# Side-chain recognition between a minibinder and a Roadblock/LAMTOR2 domain protein

The target was a Roadblock/LAMTOR2 domain-containing protein from candidate phyla bacteria.

Target sequence: MKKLVLDEPTVRDVERLLKIFIQDTKVLNVIIINTSGQVLFQTGMKKDNYFTQSLGALCSGIYNATKSIAKLVKEDYFFTLFQEGKKFSFFYFAINDDLIIVSLFSKDTIIGVVQTLTKKLSENIIKLMKEESEEKMTFDSEFKDEIDNIIDNIFK

Starting binder sequence: SNSKMSKEDVARGLDLLFKILMSVKRGRPKDIEKYTNQLLQVARDAKEEEIISLGEDFQRAVGDGNREEQKELFKAILEEVRRRQ

Modelled complex:
């Protein structure tokens, strides 16, 4: 029963990845939420807290509401959603069964670029979390040789 | 003397040690200092003299840039905290 807990250094690495993502895609905002609607990260054009919290809660709601459709077609969940408006679009990508990347963009951004770079961003975020989770499991283990190996590698 | 770290203190100590380790991995010296000070506070509140001594030595090894000494002291602190589980 472990909640996702990111250490301060890992938070900074995720924030760096999001800044690069903004630079490369020119999206207006990118946020990372969990499926409960909590906003974990945000970057891009400054918005007030109401906007960001509302976007997160609504995207979580859409994700959870479409699970019933997924079950009808024998999927566990849908990974993506693209909503195109006259001026603005949004795109979300479910990294896993808990985390969703949400991007808001204008016509200055091409959806194909967002889709491609979001997949890469997702892979990098998962790699960071998986490495930390594996290190935590080893650190908590009773196997001294495994713990010592991690410590030795880190203090190189 | 008899260990004074509660079960909650030990869990906090182990959590702080993991945070120190990750801060070393990512090269975040301000985070290393922050979490080491928090670990020392837990140890001082519990009057764990051996852990206090090792933690203070670890701080000096960090300041000196001595990675081998940092590694050995980190392992020693971890062993002492785990012994109190």
């Amino acid at each position: 029963m472990k909640k996702l807990v990111l250490d301060e250094p890992t938070v900074r690495d995720v924030e760096r990845l999001l800044k690069i993502f903004i630079q490369d895609t020119k999206v207006l905002n990118v946020i990372i939420i969990n499926t409960s609607g909590q906003v974990l990260f945000q970057t891009g054009m400054k918005k007030d807290n109401y906007f960001t919290q509302s976007l997160g809660a609504l995207c979580s709601g859409i994700y959870n509401a479409t699970k019933s459709i997924a079950k009808l077609v024998k999927e566990d969940y849908f990974f993506t959603l693209f909503q195109e408006g006259k001026k603005f679009s949004f795109f979300y990508f479910a990294i896993n069964d808990d985390l969703i990347i949400v991007s808001l963009f204008s016509k200055d951004t091409i959806i194909g670029v967002v889709q491609t770079l979001t997949k890469k961003l997702s892979e990098n975020i998962i790699k960071l979390m998986k490495e930390e989770s594996e290190e935590k499991m080893t650190f908590d283990s009773e196997f001294k040789d495994e713990i010592d190996n991690i410590i030795d590698n880190i203090f190189k | 003397s008899n260990s004074k770290m509660s079960k909650e203190d030990v869990a906090r100590g182990l959590d702080l040690l993991f945070k120190i380790l990750m801060s070393v991995k990512r090269g975040r010296p301000k985070d290393i200092e922050k979490y080491t000070n928090q670990l020392l506070q837990v140890a001082r509140d519990a009057k764990e003299e051996e852990i206090i001594s090792l933690g203070e030595d670890f701080q000096r090894a960090v300041g000196d840039g001595n990675r081998e000494e940092q590694k050995e002291l980190f392992k020693a602190i971890l062993e002492e905290v785990r012994r109190r589980q």

All structures and binding effects described here were predicted by computation, and none was measured.

## Trial 1. Lys19Tyr

Lys19Tyr, in the binder's first helix, gave a predicted gain and became the incumbent, the best design so far. The lysine had only grazed target Asp7, whereas the tyrosine lay against Asp7, Glu8 and Pro9. Aromatic rings pair well with proline, so the broader contact probably helped. Binder Asp15 also acquired a salt bridge to target Lys136.

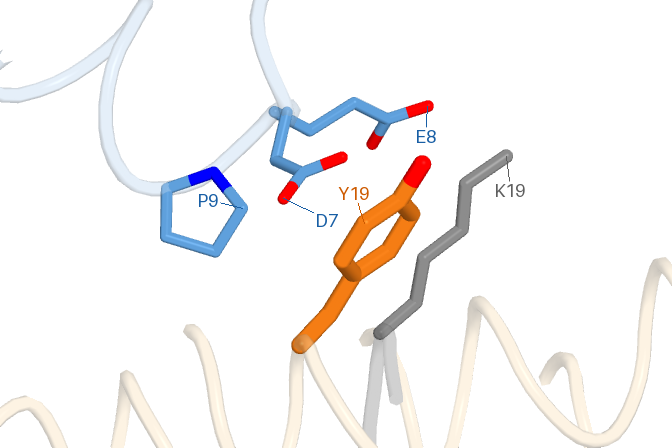
Lys19Tyr is shown with the old side chain in gray, the new one in orange, and target Asp7, Glu8 and Pro9 in blue. Here and below, any dashes link polar atoms that lie close in one sampled model; the discussion ignores those that don't recur across predictions.

## Trial 2. Arg67Lys

Arg67Lys, in the fourth helix, was predicted to be tolerated, with no real change, and the incumbent stayed. The arginine had rested against target Phe155, which the lysine only brushed. The more extensive contact offered by the flat guanidinium group apparently contributed little.

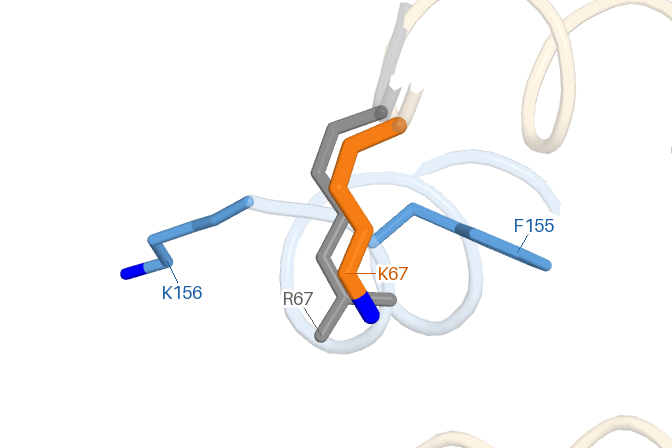
Arg67Lys is shown near target Phe155 and Lys156.

## Trial 3. Phe74Leu

Phe74Leu brought a predicted loss and was discarded. From the fourth helix, the phenylalanine had reached target Phe139, Ile151 and Phe155, but the leucine retained only Phe155. Binder Leu21 and Phe58 also lost touch with that ring. The smaller side chain probably left this hydrophobic patch underfilled, and new hydrogen bonds from binder Arg26 and Arg67 did not compensate.

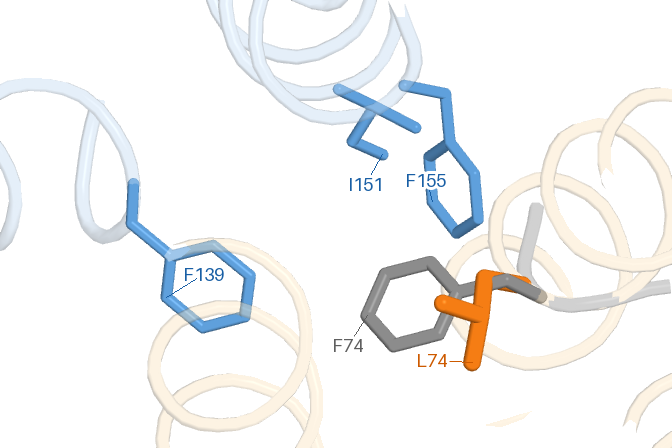
Phe74Leu is shown with target Phe139, Ile151 and Phe155.

## Trial 4. Phe18Lys

Phe18Lys was predicted to be advantageous and entered the incumbent. The first-helix phenylalanine had touched target Asp7, Glu135, Lys136 and Phe139, a largely charged setting. The lysine kept the Phe139 contact and formed a salt bridge with Asp7. A hydrocarbon stem with a positive tip plausibly suited this border between nonpolar and acidic surface. Nearby, binder Arg12 gained a salt bridge to target Glu8, while binder Asp15 lost its own.

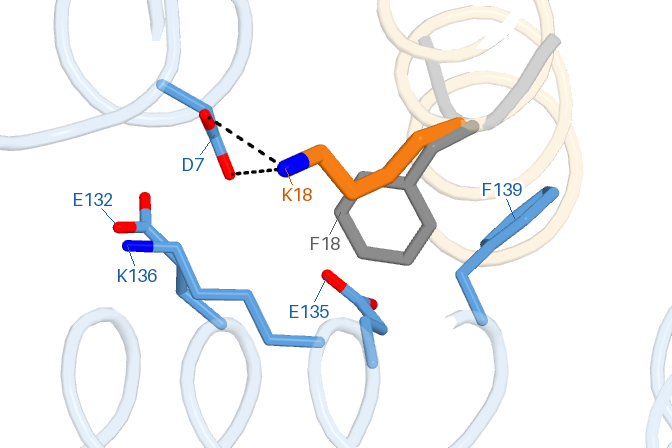
Phe18Lys is shown with target Asp7, Glu132, Glu135, Lys136 and Phe139.

## Trial 5. Arg12Glu/Val24Leu/Arg26Lys/Lys75Arg

Arg12Glu/Val24Leu/Arg26Lys/Lys75Arg produced a large predicted loss and was set aside. The binder shifted on the target. In its first helix, Glu12 gave up the salt bridge to target Glu8, and Leu24 kept target Phe155 but lost Ile154. Binder Lys26 still paired with target Glu135 but lacked the arginine's bonds to Pro9, Thr10 and Asp13. In the fourth helix, Arg75 added a salt bridge to target Asp148. The thinner polar network at position 26 was a plausible cause, although no edit was isolated.

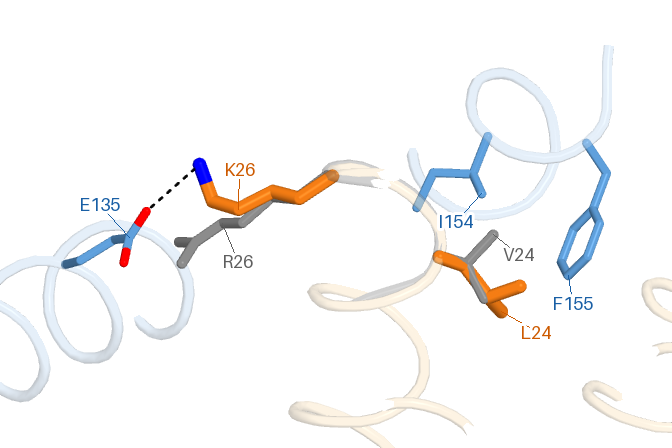
Arg26Lys and Val24Leu are shown with target Glu135, Ile154 and Phe155, with the old binder laid onto the new pose.

## Trial 6. Lys25Arg

For Lys25Arg the prediction was essentially unchanged, so the incumbent kept its lysine. Both side chains reached target Ile154 from the first helix, but the arginine moved the salt bridge from target Glu135 to Glu134 and also touched Glu131. Binder Lys18 meanwhile lost its link to target Asp7. This glutamate-rich stretch seemed to offer either cation a comparable partner.

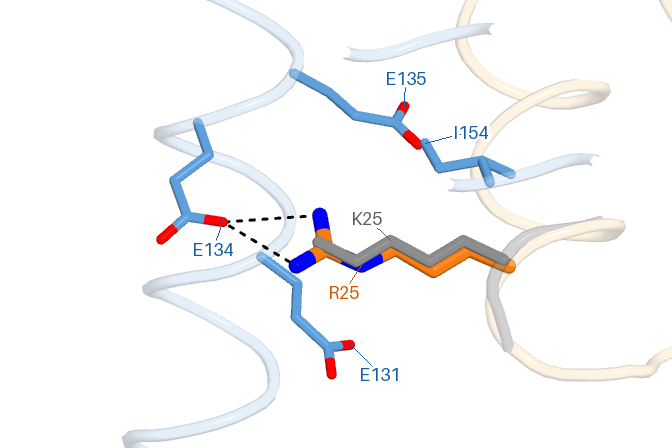
Lys25Arg is shown with target Glu131, Glu134, Glu135 and Ile154.

## Trial 7. Gln85Arg

Gln85Arg was predicted to be neutral and was not adopted. Neither side chain at the binder's C-terminus maintained contact with the target, which probably explained why the added charge made no difference.

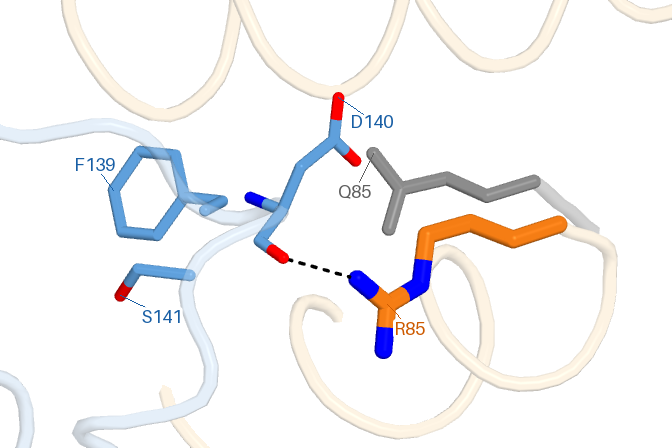
Gln85Arg is shown with target Phe139, Asp140 and Ser141.

## Trial 8. Phe18-site and neighbouring edits

Lys18Ser/Tyr19Lys/Arg26Lys/Lys34Glu was predicted to be severely damaging, and the incumbent stood. The variant could not be placed reliably on the target, so its contacts were unknown. The edits removed the Lys18 side chain that had joined target Asp7 and Phe139, the Tyr19 ring beside target Pro9, and the Arg26 group bonded to target Thr10 and Asp13. They also reversed a second-helix charge near target Arg12. Losing several first-helix anchors together may have been decisive, but the effects could not be separated.

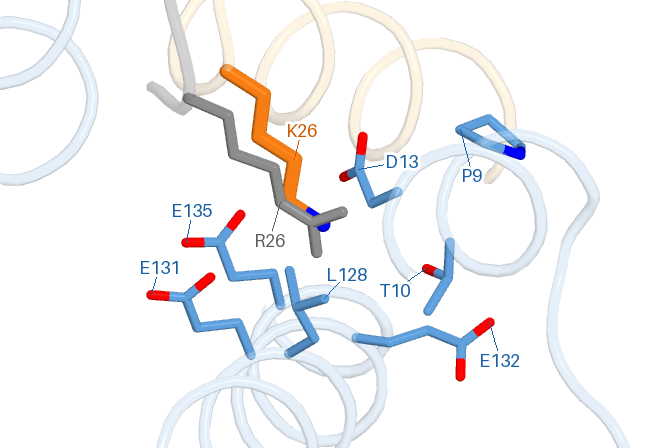
The Arg26Lys edit is shown with target Pro9, Thr10, Asp13, Leu128, Glu131, Glu132 and Glu135.

## Trial 9. Phe74Tyr

Phe74Tyr was predicted to be tolerated, without a gain that would displace the incumbent. The tyrosine lost target Phe139 but held Ile151 and Phe155. Since leucine had lost Ile151 as well and fared worse, the position appeared to need a ring large enough to span Ile151 and Phe155, with the Phe139 contact dispensable.

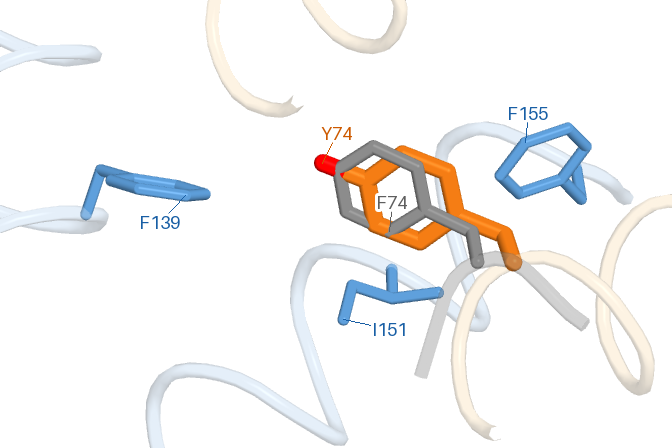
Phe74Tyr is shown with target Phe139, Ile151 and Phe155.

## Trial 10. Leu21Trp

A predicted loss followed Leu21Trp, which was dropped. The first-helix leucine had nestled among target Phe139, Ile151, Ile154 and Phe155. Tryptophan kept Phe139 and Ile154 but exchanged the others for Glu135 and Ile150. The indole was probably too bulky for the leucine's seat, so a larger nonpolar surface gave a poorer fit.

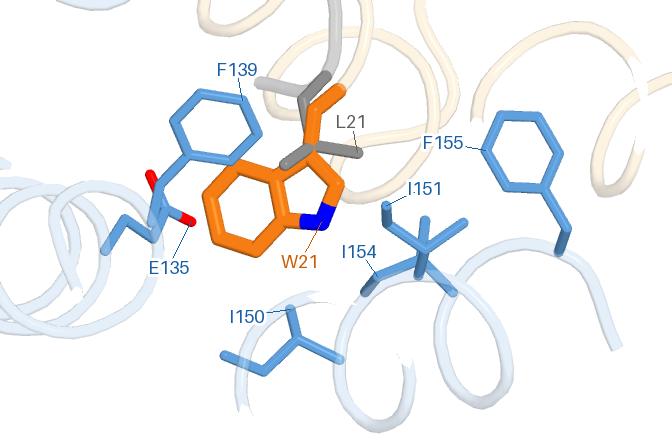
Leu21Trp is shown with target Glu135, Phe139, Ile150, Ile151, Ile154 and Phe155.

## Trial 11. Arg26Tyr

Arg26Tyr led to a large predicted loss and went no further. The arginine had donated hydrogen bonds to target Thr10 and the Pro9 backbone while forming salt bridges with Asp13 and Glu135. Tyrosine managed only a hydrogen bond to Glu135, and binder Asp31 lost its salt bridge to target Arg16. Together with the Lys26 variants, this suggested that the site relied on both the charge and the branched hydrogen-bonding head of arginine.

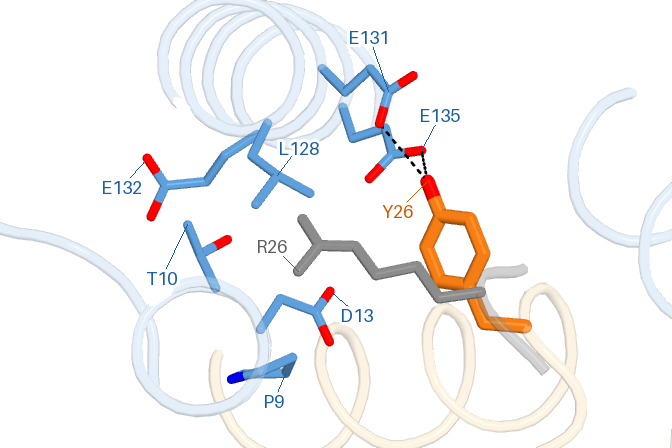
Arg26Tyr is shown with target Pro9, Thr10, Asp13, Leu128, Glu131, Glu132 and Glu135.

## Trial 12. Tyr19Asn/Leu21Arg

Tyr19Asn/Leu21Arg was predicted to be strongly damaging and was rejected. Binder Asn19 touched target Pro9 but no longer Asp7 or Glu8. Binder Arg21 bonded to target Glu135 and met Met137, Ile150 and Ile154, abandoning Phe139, Ile151 and Phe155. The new salt bridge was probably a poor exchange for hydrophobic burial, although the loss of the tyrosine ring could have contributed too.

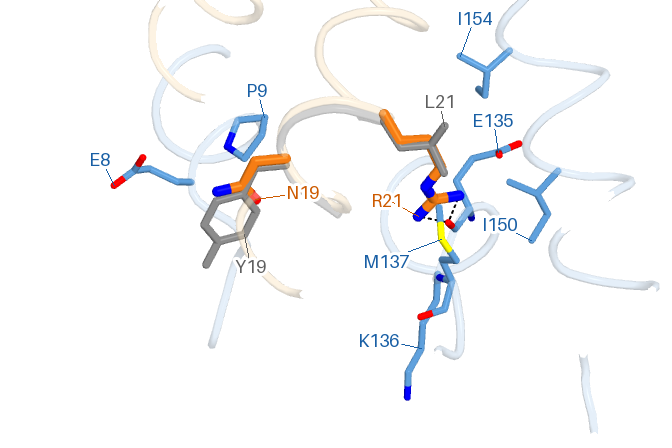
Leu21Arg and Tyr19Asn are shown with target Glu8, Pro9, Glu135, Lys136, Met137, Ile150 and Ile154.

## Trial 13. Met22Leu/Lys25Arg/Phe74Tyr/Gln85Arg

Met22Leu/Lys25Arg/Phe74Tyr/Gln85Arg yielded a predicted gain, and all four edits passed into the incumbent. In the first helix, Leu22 kept the methionine's contacts with target Pro9, Glu132 and Glu135, released Asp7, and formed a backbone hydrogen bond to Glu135. Binder Arg25 again paired with target Glu134, Tyr74 held target Ile151 and Phe155, and Arg85 remained free. Binder Arg26 traded its hydrogen bond to the target backbone at Pro9 for one at Leu128.

The other three edits had each been neutral alone, which pointed to Leu22 or to a cooperative effect. Leu22 was never tested separately.

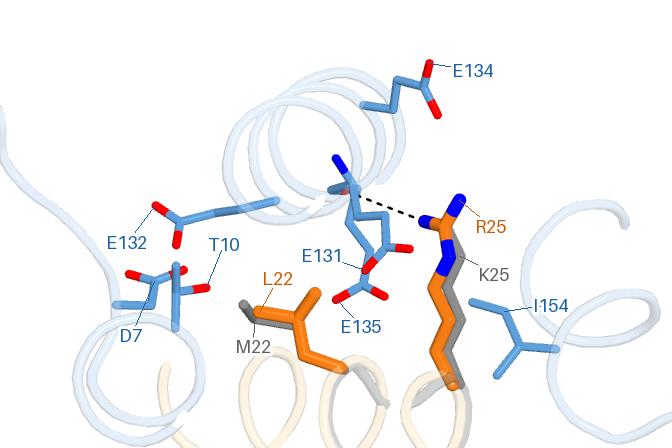
Met22Leu and Lys25Arg are shown with target Asp7, Thr10, Glu131, Glu132, Glu134, Glu135 and Ile154.

## Trial 14. Lys71Arg

Lys71Arg left predicted binding about level, and the incumbent was retained. Either side chain on the fourth helix lay against target Phe155 and formed a salt bridge with Asp152. A long cation of either kind seemed sufficient.

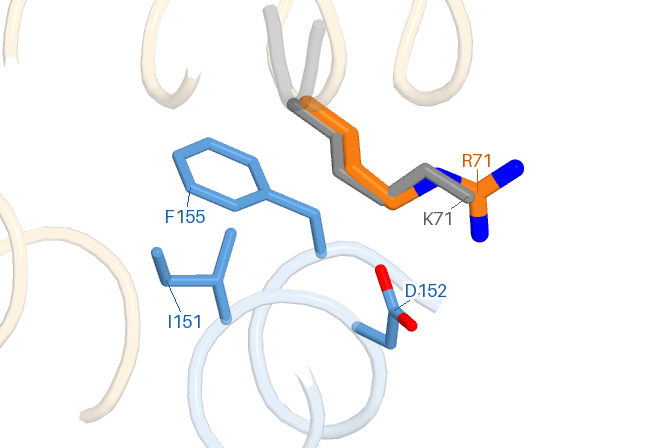
Lys71Arg is shown with target Ile151, Asp152 and Phe155.

## Trial 15. Gln70Phe

Gln70Phe incurred a large predicted loss and was not kept. The fourth-helix glutamine had bordered target Phe155, but the variant had no dependable binding arrangement, so no contacts explained the result. A rigid ring may have crowded the binder side chains already gathered around Phe155.

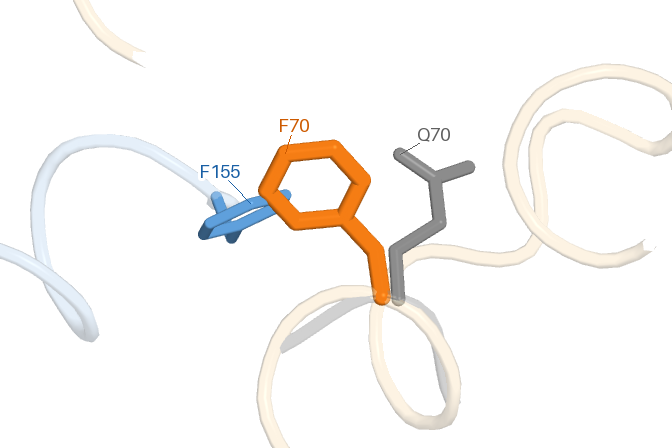
Gln70Phe is shown near target Phe155, with the variant laid onto the earlier design's pose.

## Trial 16. Lys34Glu/Arg82Met

Lys34Glu/Arg82Met was predicted to be advantageous and became the new incumbent. On the second helix, Lys34 had faced the positive charge of target Arg12, and glutamate turned that unfavorable pairing into a salt bridge. Neighboring binder Tyr35 gained hydrogen bonds to target Glu8 and Arg12. In the fourth helix, Arg82 had only skimmed the target around Phe139 and Glu142, and methionine made no lasting contact.

The charge reversal was the likelier explanation, though it was not isolated. Its presence in trial 8 suggested that the other edits had driven that loss.

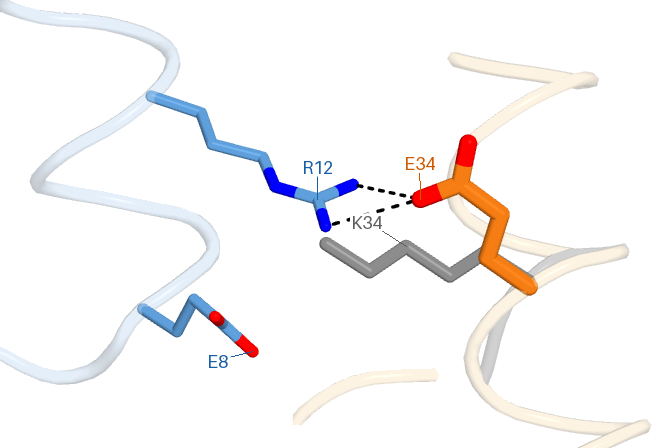
Lys34Glu is shown with target Glu8 and Arg12.

## Trial 17. Lys18Asn

Lys18Asn was predicted to be highly damaging, leaving the incumbent in place. By this stage the lysine lay along target Phe139 and paired with Asp140 instead of Asp7. Asparagine lost both interactions and formed only a hydrogen bond to Asp7. Short and neutral, it apparently supplied neither the nonpolar contact that phenylalanine and lysine had shared nor the charge that distinguished lysine.

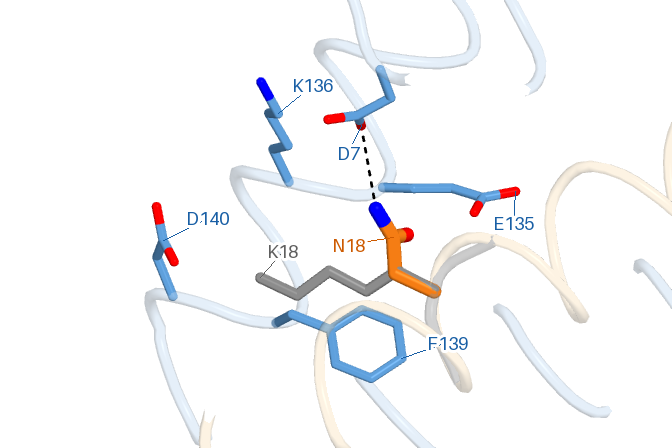
Lys18Asn is shown with target Asp7, Glu135, Lys136, Phe139 and Asp140.

## The final design and the target's preferences

The best design overall came from trial 16 and carried Phe18Lys/Lys19Tyr/Met22Leu/Lys25Arg/Lys34Glu/Phe74Tyr/Arg82Met/Gln85Arg. It showed a large predicted gain over the start, with a confidently modelled interface.

Final binder sequence: SNSKMSKEDVARGLDLLKYILLSVRRGRPKDIEEYTNQLLQVARDAKEEEIISLGEDFQRAVGDGNREEQKELYKAILEEVMRRR

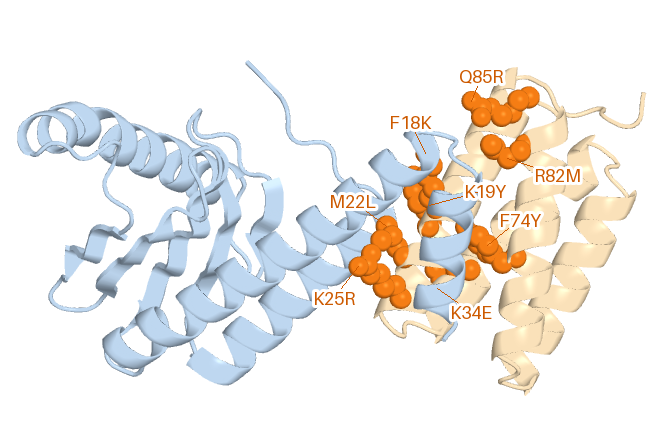
The whole final complex is shown with the target in pale blue, the binder in pale orange, and side chains that differ from the start as orange spheres.

The predictions favored a close fit to the hydrophobic patch of target Phe139, Ile151, Ile154 and Phe155. This meant leucine at binder position 21 and phenylalanine or tyrosine at 74, with binder Val24, Phe58, Gln70 and Leu78 completing the contact. Beside target Pro9, they favored tyrosine at binder position 19, while leucine at 22 had support only in combination.

Around that patch, the predictions favored long cations facing the target's acidic residues. Binder position 18 did best with lysine, running past target Phe139 to an aspartate. Position 26 called for arginine, linking target Thr10 and Asp13 to the helix bearing Leu128 and Glu131. Either lysine or arginine served at binder positions 25, 67 and 71. Opposite target Arg12 and Arg16 the preferred charge appeared to reverse, with binder Asp31 and Glu34 supplying the salt bridges.

The changes to avoid, on these predictions, were a bulky or probably a charged side chain at binder position 21, a smaller one at 74, phenylalanine at 70, a short neutral residue at 18, and the loss of arginine at 26.